# Reshaping an antibody interface against a DUF1064 protein

Our target was a DUF1064 domain-containing protein from Metabacillus.

Target sequence: MKILKLSKKAYKQYTTTVKGNEDTDMDQVARKLTRNIQIVKEKVERHKWMKEKLIHESMFWTTYCYGDLHIKVWNGKVIRVKNFQGDNEFEFFVPKRRYEQISKQLRIEGYEKKFSRKKNNRKFV

Starting antibody Fv, numbered sequentially along each chain: VH: EVQLVESGGGLVQPGGSLRLSCAASGFTISKYIIHWVRQAPGKGLEWVASIDLFDGLTSYADSVKGRFTISADTSKNTAYLQMNSLRAEDTAVYYCARDPEPTMFLPSFSLAYWGQGTLVTVSS VL: DIQMTQSPSSLSASVGDRVTITCRASQSVYSYLAWYQQKPGKAPKLLIYSASSLQSGVPSRFSGSRSGTDFTLTISSLQPEDFATYYCQQGYSGPLTFGQGTKVEIK

In silico complex, binder last:
């Protein structure tokens, strides 16, 4: 699993909008975003009907929708991130075991054991 | 009041060059994707090139790659299509067009605003 | 590349008729489909975006629908000003591609 490159702009967007990551360094943010994208890819691979809502492959970039966190990738680099807040008709469930396995594989620091931020519409199962 | 005005079309010999301009008003092009679409006489619509000015990305149809260059001057709020090595099959009305909304994440790639078109004729 | 196939290539209809034009994508484009109207000597005009959303200023007699890779433009009651050529266009992936067009003639 290759760790995505991260633009300075996407780093700033992540650390200012994703709670609990205000002091996370650029390398760790890149690893966390790689984890998010891998989970989206695996979900779509298992449930192909979800692709319309979760992955948009355009002529320029690919956008991955990890719940309210939308991640724009171009040429192996995360170039923008936006953390939406709003009602979501489609709940985004995160498989706990895969989340933990990918976190270890990517050497993500401070593995978070608290599972729920209900406002983010991401739920562990 | 969104307007797009193309200019720079004309008659040119095969192998020649032209630069088309797309002057925008009523919006700031740096926040949008600008497209060039052409239509040969009596034929349908063909996408040519697009530029995402927000992220600085370009994309081209295979039929024009290596010959055409899309660019912009944000200080003049104008997009350009540089056309080199022109061929008879490039004869068309060339339109510039814009997506309906700013294109940060999930654009529709629908063409809500169009210019009037400028005719390019490539003939011996 | 995603090919867009329109049918019919042309049709004639009377004022007041219900007109249906279809567009088939060679692979899934989800809801990234637009419909345009073009009159002779004019630029195309966007009617429908995202398969079924009506563009601002477009009369409500126009509607769009999707079933899988099949898309339909419907004019519920044809008017004299609806004489035009209609194009579908997919926006899901590059290159952007258009259907070959459907010419609507009014009698």
């Amino acid at each position: 699993m290759k760790i995505l490159k991260l633009s300075k702009k996407a780093y700033k967007q992540y650390t200012t909008t994703v709670k609990g990551n205000e002091d996370t360094d650029m390398d760790q943010v890149a690893r966390k975003l790689t984890r998010n994208i891998q989970i989206v890819k695996e979900k779509v691979e298992r449930h192909k009907w979800m692709k319309e809502k979760l992955i948009h492959e355009s002529m320029f970039w690919t956008t991955y929708c990890y719940g309210d966190l939308h991640i724009k990738v171009w040429n192996g680099k995360v170039i923008r991130v936006k953390n939406f807040q709003g009602d979501n008709e489609f709940e985004f469930f995160v498989p706990k075991r895969r989340y933990e396995q990918i976190s270890k594989q990517l050497r993500i620091e401070g593995y978070e054991k608290k599972f729920s931020r209900k406002k983010n519409n991401r739920k562990f199962v | 009041e969104v307007q797009l005005v193309e200019s720079g079309g004309g008659l040119v010999q095969p192998g020649g060059s032209l630069r088309l301009s797309c002057a925008a008003s009523g919006f700031t092009i740096s926040k949008y994707i600008i497209h060039w679409v052409r239509q040969a006489p009596g034929k349908g619509l063909e996408w040519v090139a697009s530029i995402d000015l927000f992220d600085g990305l370009t994309s081209y149809a295979d039929s024009v790659k290596g010959r055409f260059t899309i660019s912009a001057d944000t200080s003049k709020n104008t997009a350009y299509l540089q056309m080199n090595s022109l061929r008879a099959e490039d004869t068309a009305v060339y339109y510039c067009a814009r997506d309906p909304e700013p294109t940060m994440f999930l654009p529709s790639f629908s063409l809500a605003y169009w210019g009037q078109g400028t005719l390019v004729t490539v003939s011996s | 590349d995603i090919q867009m196939t329109q049918s019919p290539s042309s049709l004639s209809a009377s004022v007041g008729d219900r007109v249906t034009i279809t567009c088939r994508a060679s692979q899934s484009v989800y809801s990234y489909l637009a419909w345009y109207q073009q009159k002779p000597g004019k630029a195309p005009k966007l009617l429908i975006y995202s398969a079924s959303s009506l563009q601002s200023g477009v009369p409500s007699r126009f509607s769009g629908s999707r079933s899988g890779t099949d898309f339909t433009l419907t004019i519920s009651s044809l008017q004299p000003e609806d004489f035009a050529t209609y194009y579908c266009q997919q926006g899901y992936s590059g290159p952007l591609t258009f259907g070959q067009g459907t010419k609507v003639e009014i009698k």

Every structure and effect on binding here came from prediction, so take them as plausible estimates that were never measured.

## 1. Light-chain L96F

We began in CDR-L3 with light-chain L96F, which was predicted to diminish binding. Leu96 had rested against Met59 in a target loop, whereas the phenylalanine variant could not be placed reliably. The ring may have been too bulky, but we had no dependable contacts to check, and leucine stayed.

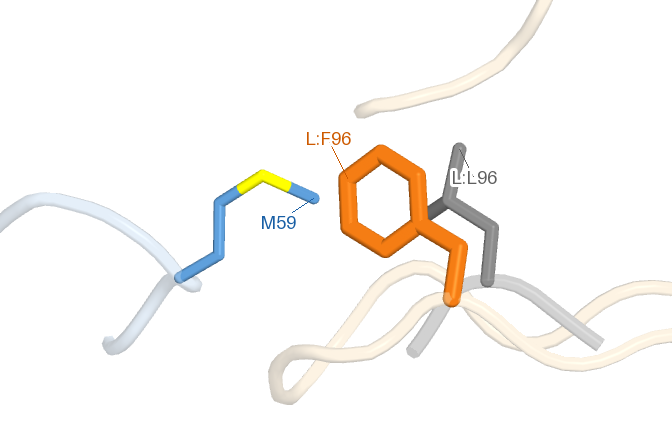
Light-chain L96F is shown with the old side chain in gray, the new one in orange and target Met59 in blue. Dashes in these pictures mark polar contacts in a single prediction; the text goes by what most predictions agree on, which may be fewer bonds.

## 2. Light-chain S93P

Light-chain S93P, also in CDR-L3, was predicted to boost binding. Serine had only grazed target Glu57. Proline packed against it and formed a main-chain hydrogen bond with the backbone of target Met59, while light-chain Tyr92 also reached Glu57. Because proline restricts the backbone, it may have held CDR-L3 in a suitable shape. This variant became the best design so far.

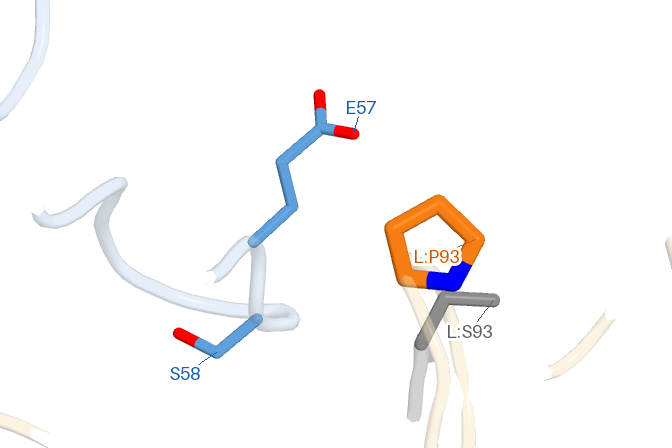
Light-chain S93P is shown beside target Glu57 and Ser58.

## 3. Light-chain G94A

Next door, light-chain G94A was predicted to be deleterious. Alanine turned glycine's faint contact with target Met59 into real packing, but the backbone hydrogen bond between light-chain Pro93 and Met59 disappeared. Backbone geometry perhaps mattered more here than an added methyl group, so glycine remained.

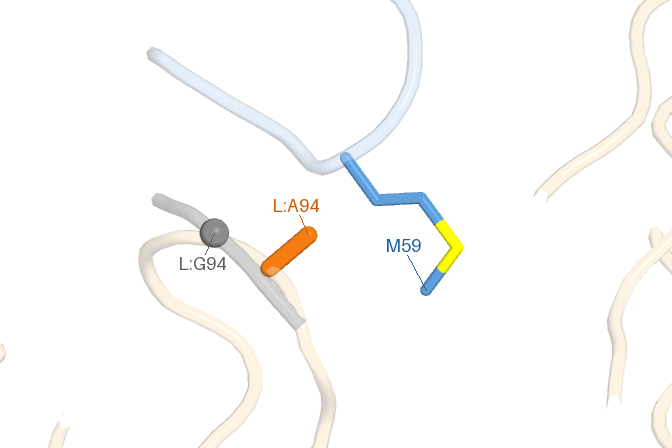
Light-chain G94A appears next to target Met59.

## 4. Heavy-chain F54D

Over in CDR-H2, heavy-chain F54D was predicted to be beneficial. Phenylalanine had lain against target Arg80 and hydrogen-bonded to it through the backbone. Aspartate preserved that bond and added a salt bridge. Pairing with the arginine's positive charge plausibly outweighed the backbone hydrogen bonds lost in CDR-H3. F54D joined light-chain S93P in the best design so far.

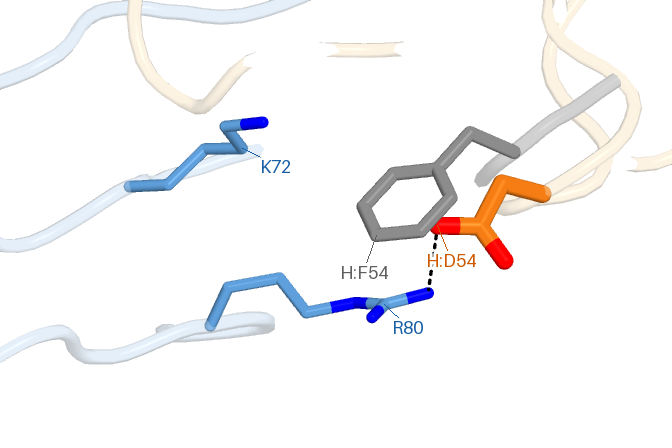
Heavy-chain F54D is drawn with target Lys72 and Arg80.

## 5. Heavy-chain L106G and light-chain S31N

Together, heavy-chain L106G and light-chain S31N were predicted to diminish binding. In CDR-H3, Leu106 had packed against target His56 and Thr63, while glycine scarcely reached His56. In CDR-L1, Asn31 gained a hydrogen bond to target Glu52, where serine had lacked a steady partner. Lost packing and a looser loop could explain the result, although neither substitution was tested alone. Both were dropped.

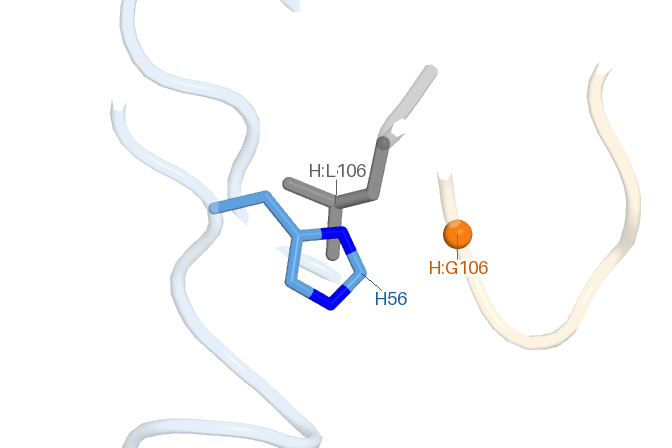
Heavy-chain L106G is shown near target His56, with the old binder laid onto the new pose.

## 6. Light-chain L96W

Light-chain L96W was predicted to diminish binding sharply. Like leucine, tryptophan contacted target Met59, but heavy-chain Ser59 lost both its packing and its hydrogen bond with that methionine. The large indole probably disturbed a spot where the antibody chains converged on the target. Leucine was retained.

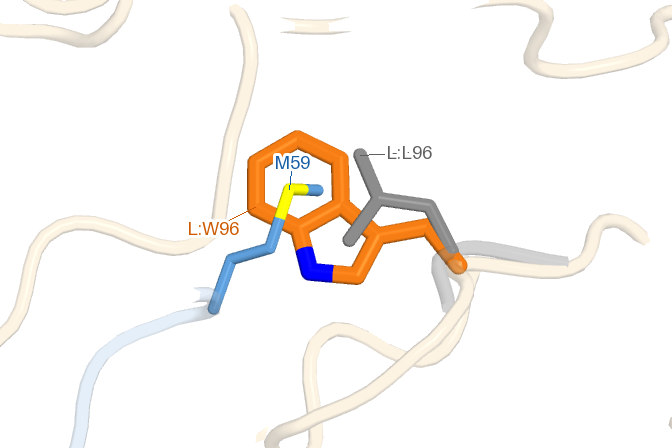
Light-chain L96W appears beside target Met59, with the old binder superimposed on the new pose.

## 7. Heavy-chain F109I and light-chain S31K

The pairing of heavy-chain F109I with light-chain S31K was predicted to be strongly deleterious. Phe109 in CDR-H3 had spanned target Ser58, Met59 and Phe60, whereas isoleucine reached only Met59. Light-chain Lys31 brushed target Glu52 without forming a salt bridge. Losing the broad aromatic face was a likely cause, though the lysine could have contributed. Neither was kept.

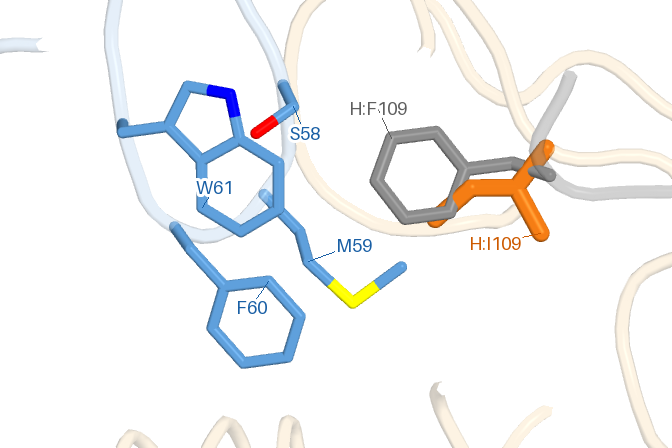
Heavy-chain F109I is drawn with target Ser58, Met59, Phe60 and Trp61.

## 8. Heavy-chain F105D

Heavy-chain F105D, in CDR-H3, was predicted to diminish binding. Consider what the ring had covered: target Thr63, His70, Lys72, Arg80, Val81 and Lys82, all on strands. Aspartate exchanged that for a salt bridge to Lys82. Lysine and arginine have long hydrocarbon stems, which may explain why this basic patch favored a ring. Phenylalanine stayed.

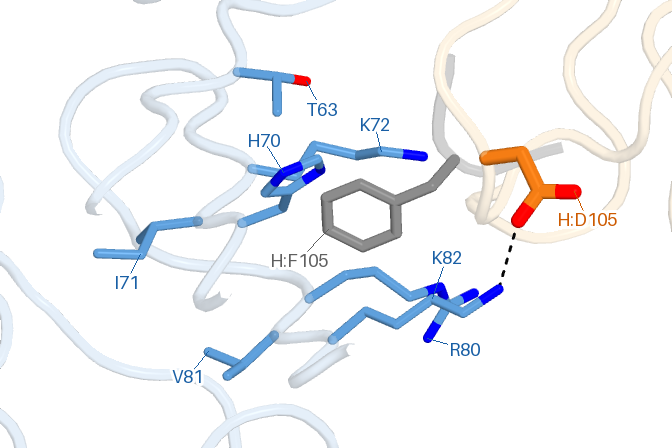
Heavy-chain F105D is shown among target Thr63, His70, Ile71, Lys72, Arg80, Val81 and Lys82.

## 9. Heavy-chain D55S and M104D

Heavy-chain D55S and M104D, made together, were predicted to boost binding. In CDR-H2, Ser55 gave up aspartate's salt bridges to target Lys72 and Arg80 and only skimmed Trp61 and Arg80. In CDR-H3, Asp104 made a backbone hydrogen bond to target Lys72, which methionine had hardly touched. Heavy-chain Thr103 also gained packing against target Trp61, and heavy-chain Phe105 recovered its backbone hydrogen bond to target Thr63.

Relocating the negative charge may have seated CDR-H3 better, but we could not credit either substitution separately. Both entered the best design so far.

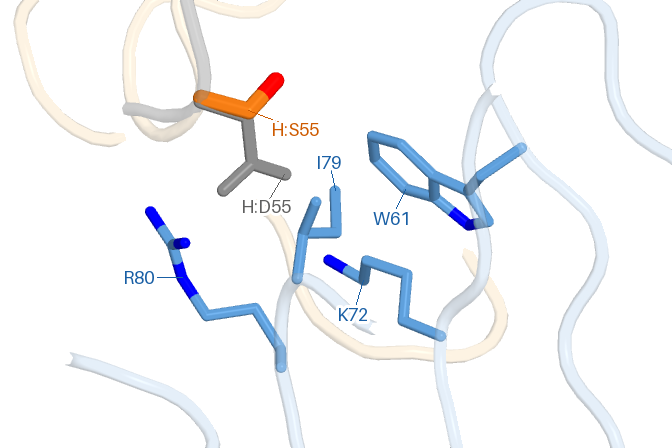
Heavy-chain D55S appears with target Trp61, Lys72, Ile79 and Arg80.

## 10. Light-chain G91R

Back in CDR-L3, light-chain G91R was predicted to be roughly neutral. Glycine had made only glancing contact with target Glu57 and Ser58, while arginine lay against His56 and hydrogen-bonded to the Glu57 backbone. However, heavy-chain Ser50 and Ser59 lost their packing on target Phe60. Gains and losses apparently balanced, and glycine was kept.

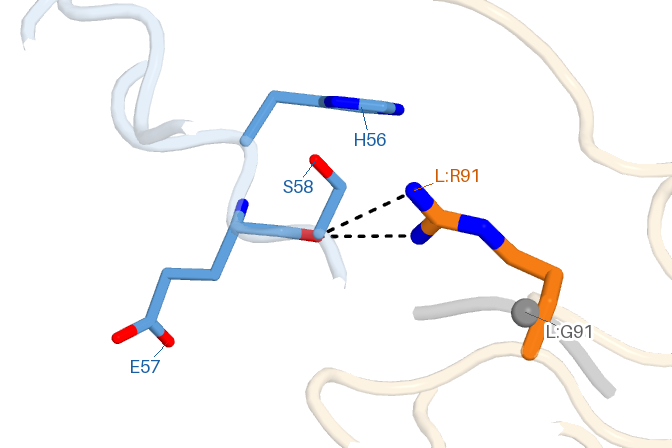
Light-chain G91R is drawn beside target His56, Glu57 and Ser58.

## 11. Heavy-chain F105E

The variant carrying heavy-chain F105E was predicted to be deleterious. Glutamate merely grazed target Lys82 and Phe84, forfeiting the ring's packing and the backbone hydrogen bond to target Thr63. A longer acid seemed no more able than aspartate to cover this surface, and it was set aside.

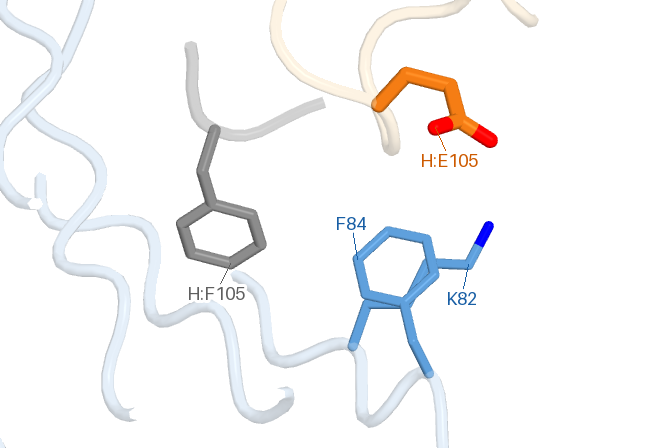
Heavy-chain F105E is shown near target Lys82 and Phe84, with the old binder overlaid on the new pose.

## 12. Heavy-chain D52Y and F105N

Combining heavy-chain D52Y and F105N was predicted to diminish binding greatly. Tyr52 in CDR-H2 preserved aspartate's contacts with target Phe60 and Trp61 and added a hydrogen bond to Arg80. Heavy-chain Asn105 made a backbone hydrogen bond to target Lys72 but packed only against Lys82, and the antibody shifted on the target. Losing the ring probably hurt again, though the bulkier tyrosine may have shared responsibility. Neither went forward.

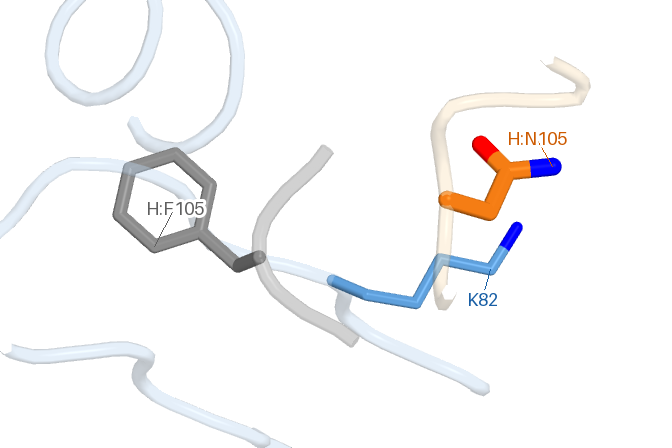
Heavy-chain F105N appears by target Lys82, with the old binder laid onto the new pose.

## 13. Heavy-chain F105E and light-chain G94F

Heavy-chain F105E returned alongside light-chain G94F, a combination predicted to be severely deleterious. Glutamate again scarcely reached target Lys82. Light-chain Phe94 packed against target Met59 but lost glycine's backbone hydrogen bond to target Glu57. The pose moved, and heavy-chain Trp47 lost contact with Met59. Since F105E alone had cost less, G94F likely added damage, and both were discarded.

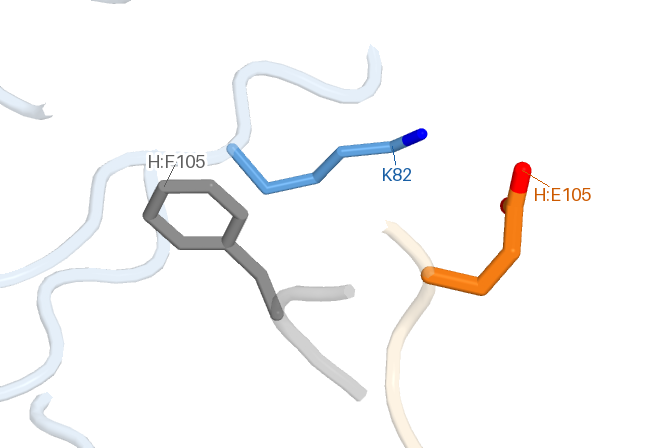
Heavy-chain F105E is drawn with target Lys82, with the old binder superimposed on the new pose.

## 14. Light-chain L96Y

Light-chain L96Y was predicted to diminish binding. Tyrosine maintained leucine's contact with target Met59, but heavy-chain Phe109 lost its own. All three aromatic replacements had now fared worse than leucine, suggesting limited room, so leucine stayed.

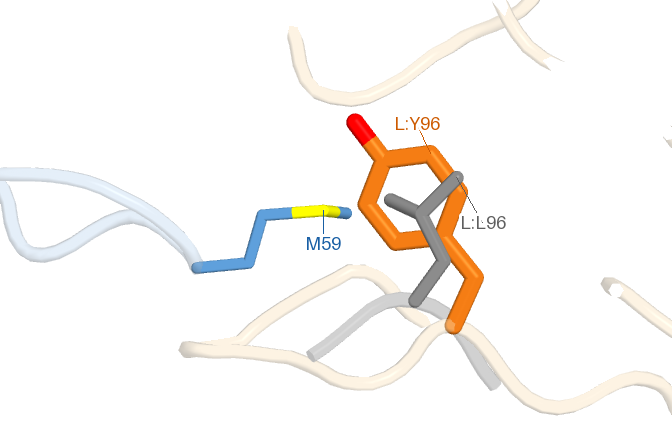
Light-chain L96Y is shown against target Met59.

## 15. Heavy-chain S55N

In CDR-H2, heavy-chain S55N was predicted to be deleterious. Where serine had hardly engaged the target, asparagine packed against Ile79 and hydrogen-bonded to Arg80, so the local contacts did not explain the outcome. Elsewhere, heavy-chain Thr103 lost packing with target Trp61, as did light-chain Tyr30 with target Ile55, which may have mattered more. Serine remained.

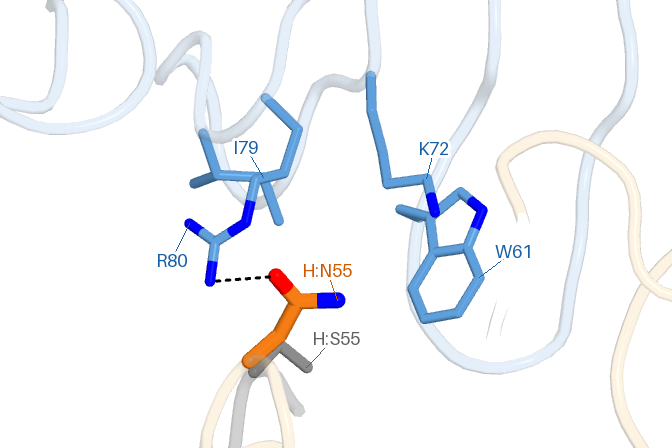
Heavy-chain S55N appears among target Trp61, Lys72, Ile79 and Arg80.

## What the predictions favored

The overall best design carried light-chain S93P and heavy-chain F54D, D55S and M104D. Together, these substitutions were predicted to boost binding greatly over the start, with a confidently modelled interface.

Final sequence: VH: EVQLVESGGGLVQPGGSLRLSCAASGFTISKYIIHWVRQAPGKGLEWVASIDLDSGLTSYADSVKGRFTISADTSKNTAYLQMNSLRAEDTAVYYCARDPEPTDFLPSFSLAYWGQGTLVTVSS VL: DIQMTQSPSSLSASVGDRVTITCRASQSVYSYLAWYQQKPGKAPKLLIYSASSLQSGVPSRFSGSRSGTDFTLTISSLQPEDFATYYCQQGYPGPLTFGQGTKVEIK

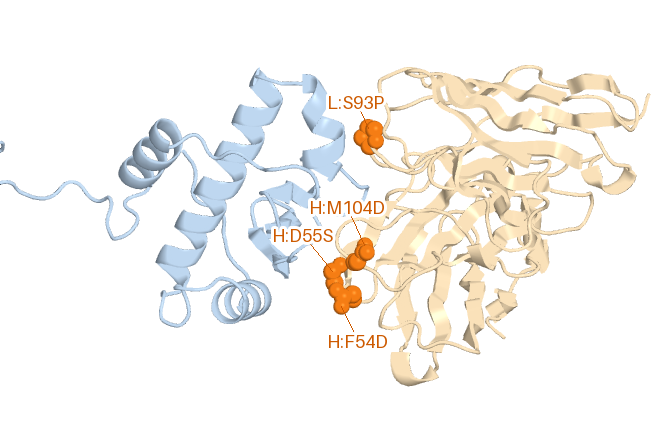
The whole final complex is shown with the target in pale blue, the binder in pale orange and the side chains that differ from the start as orange spheres.

So what did this target want? First, the predictions favored broad hydrophobic cover. Heavy-chain Phe105 lay across the target strands, with heavy-chain Leu106 beside it on target His56 and Thr63. Heavy-chain Ile33, Trp47, Leu57, Pro107 and Phe109, with light-chain Leu96, surrounded the target loop bearing Met59, Phe60 and Trp61.

Second, they favored well-placed charge and backbone shape: aspartate at heavy-chain 54 facing target Arg80, heavy-chain Ser55 and Asp104 as a pair, and light-chain Pro93 followed by Gly94 near target Glu57.

They disfavored acids at heavy-chain 105, asparagine at heavy-chain 55, aromatic rings at light-chain 96 and added bulk at light-chain 94. Shrinking heavy-chain 106 or 109 also looked unfavorable, though only in paired substitutions. Throughout, a new contact was no guarantee of better predicted binding, because it often came at the expense of existing ones.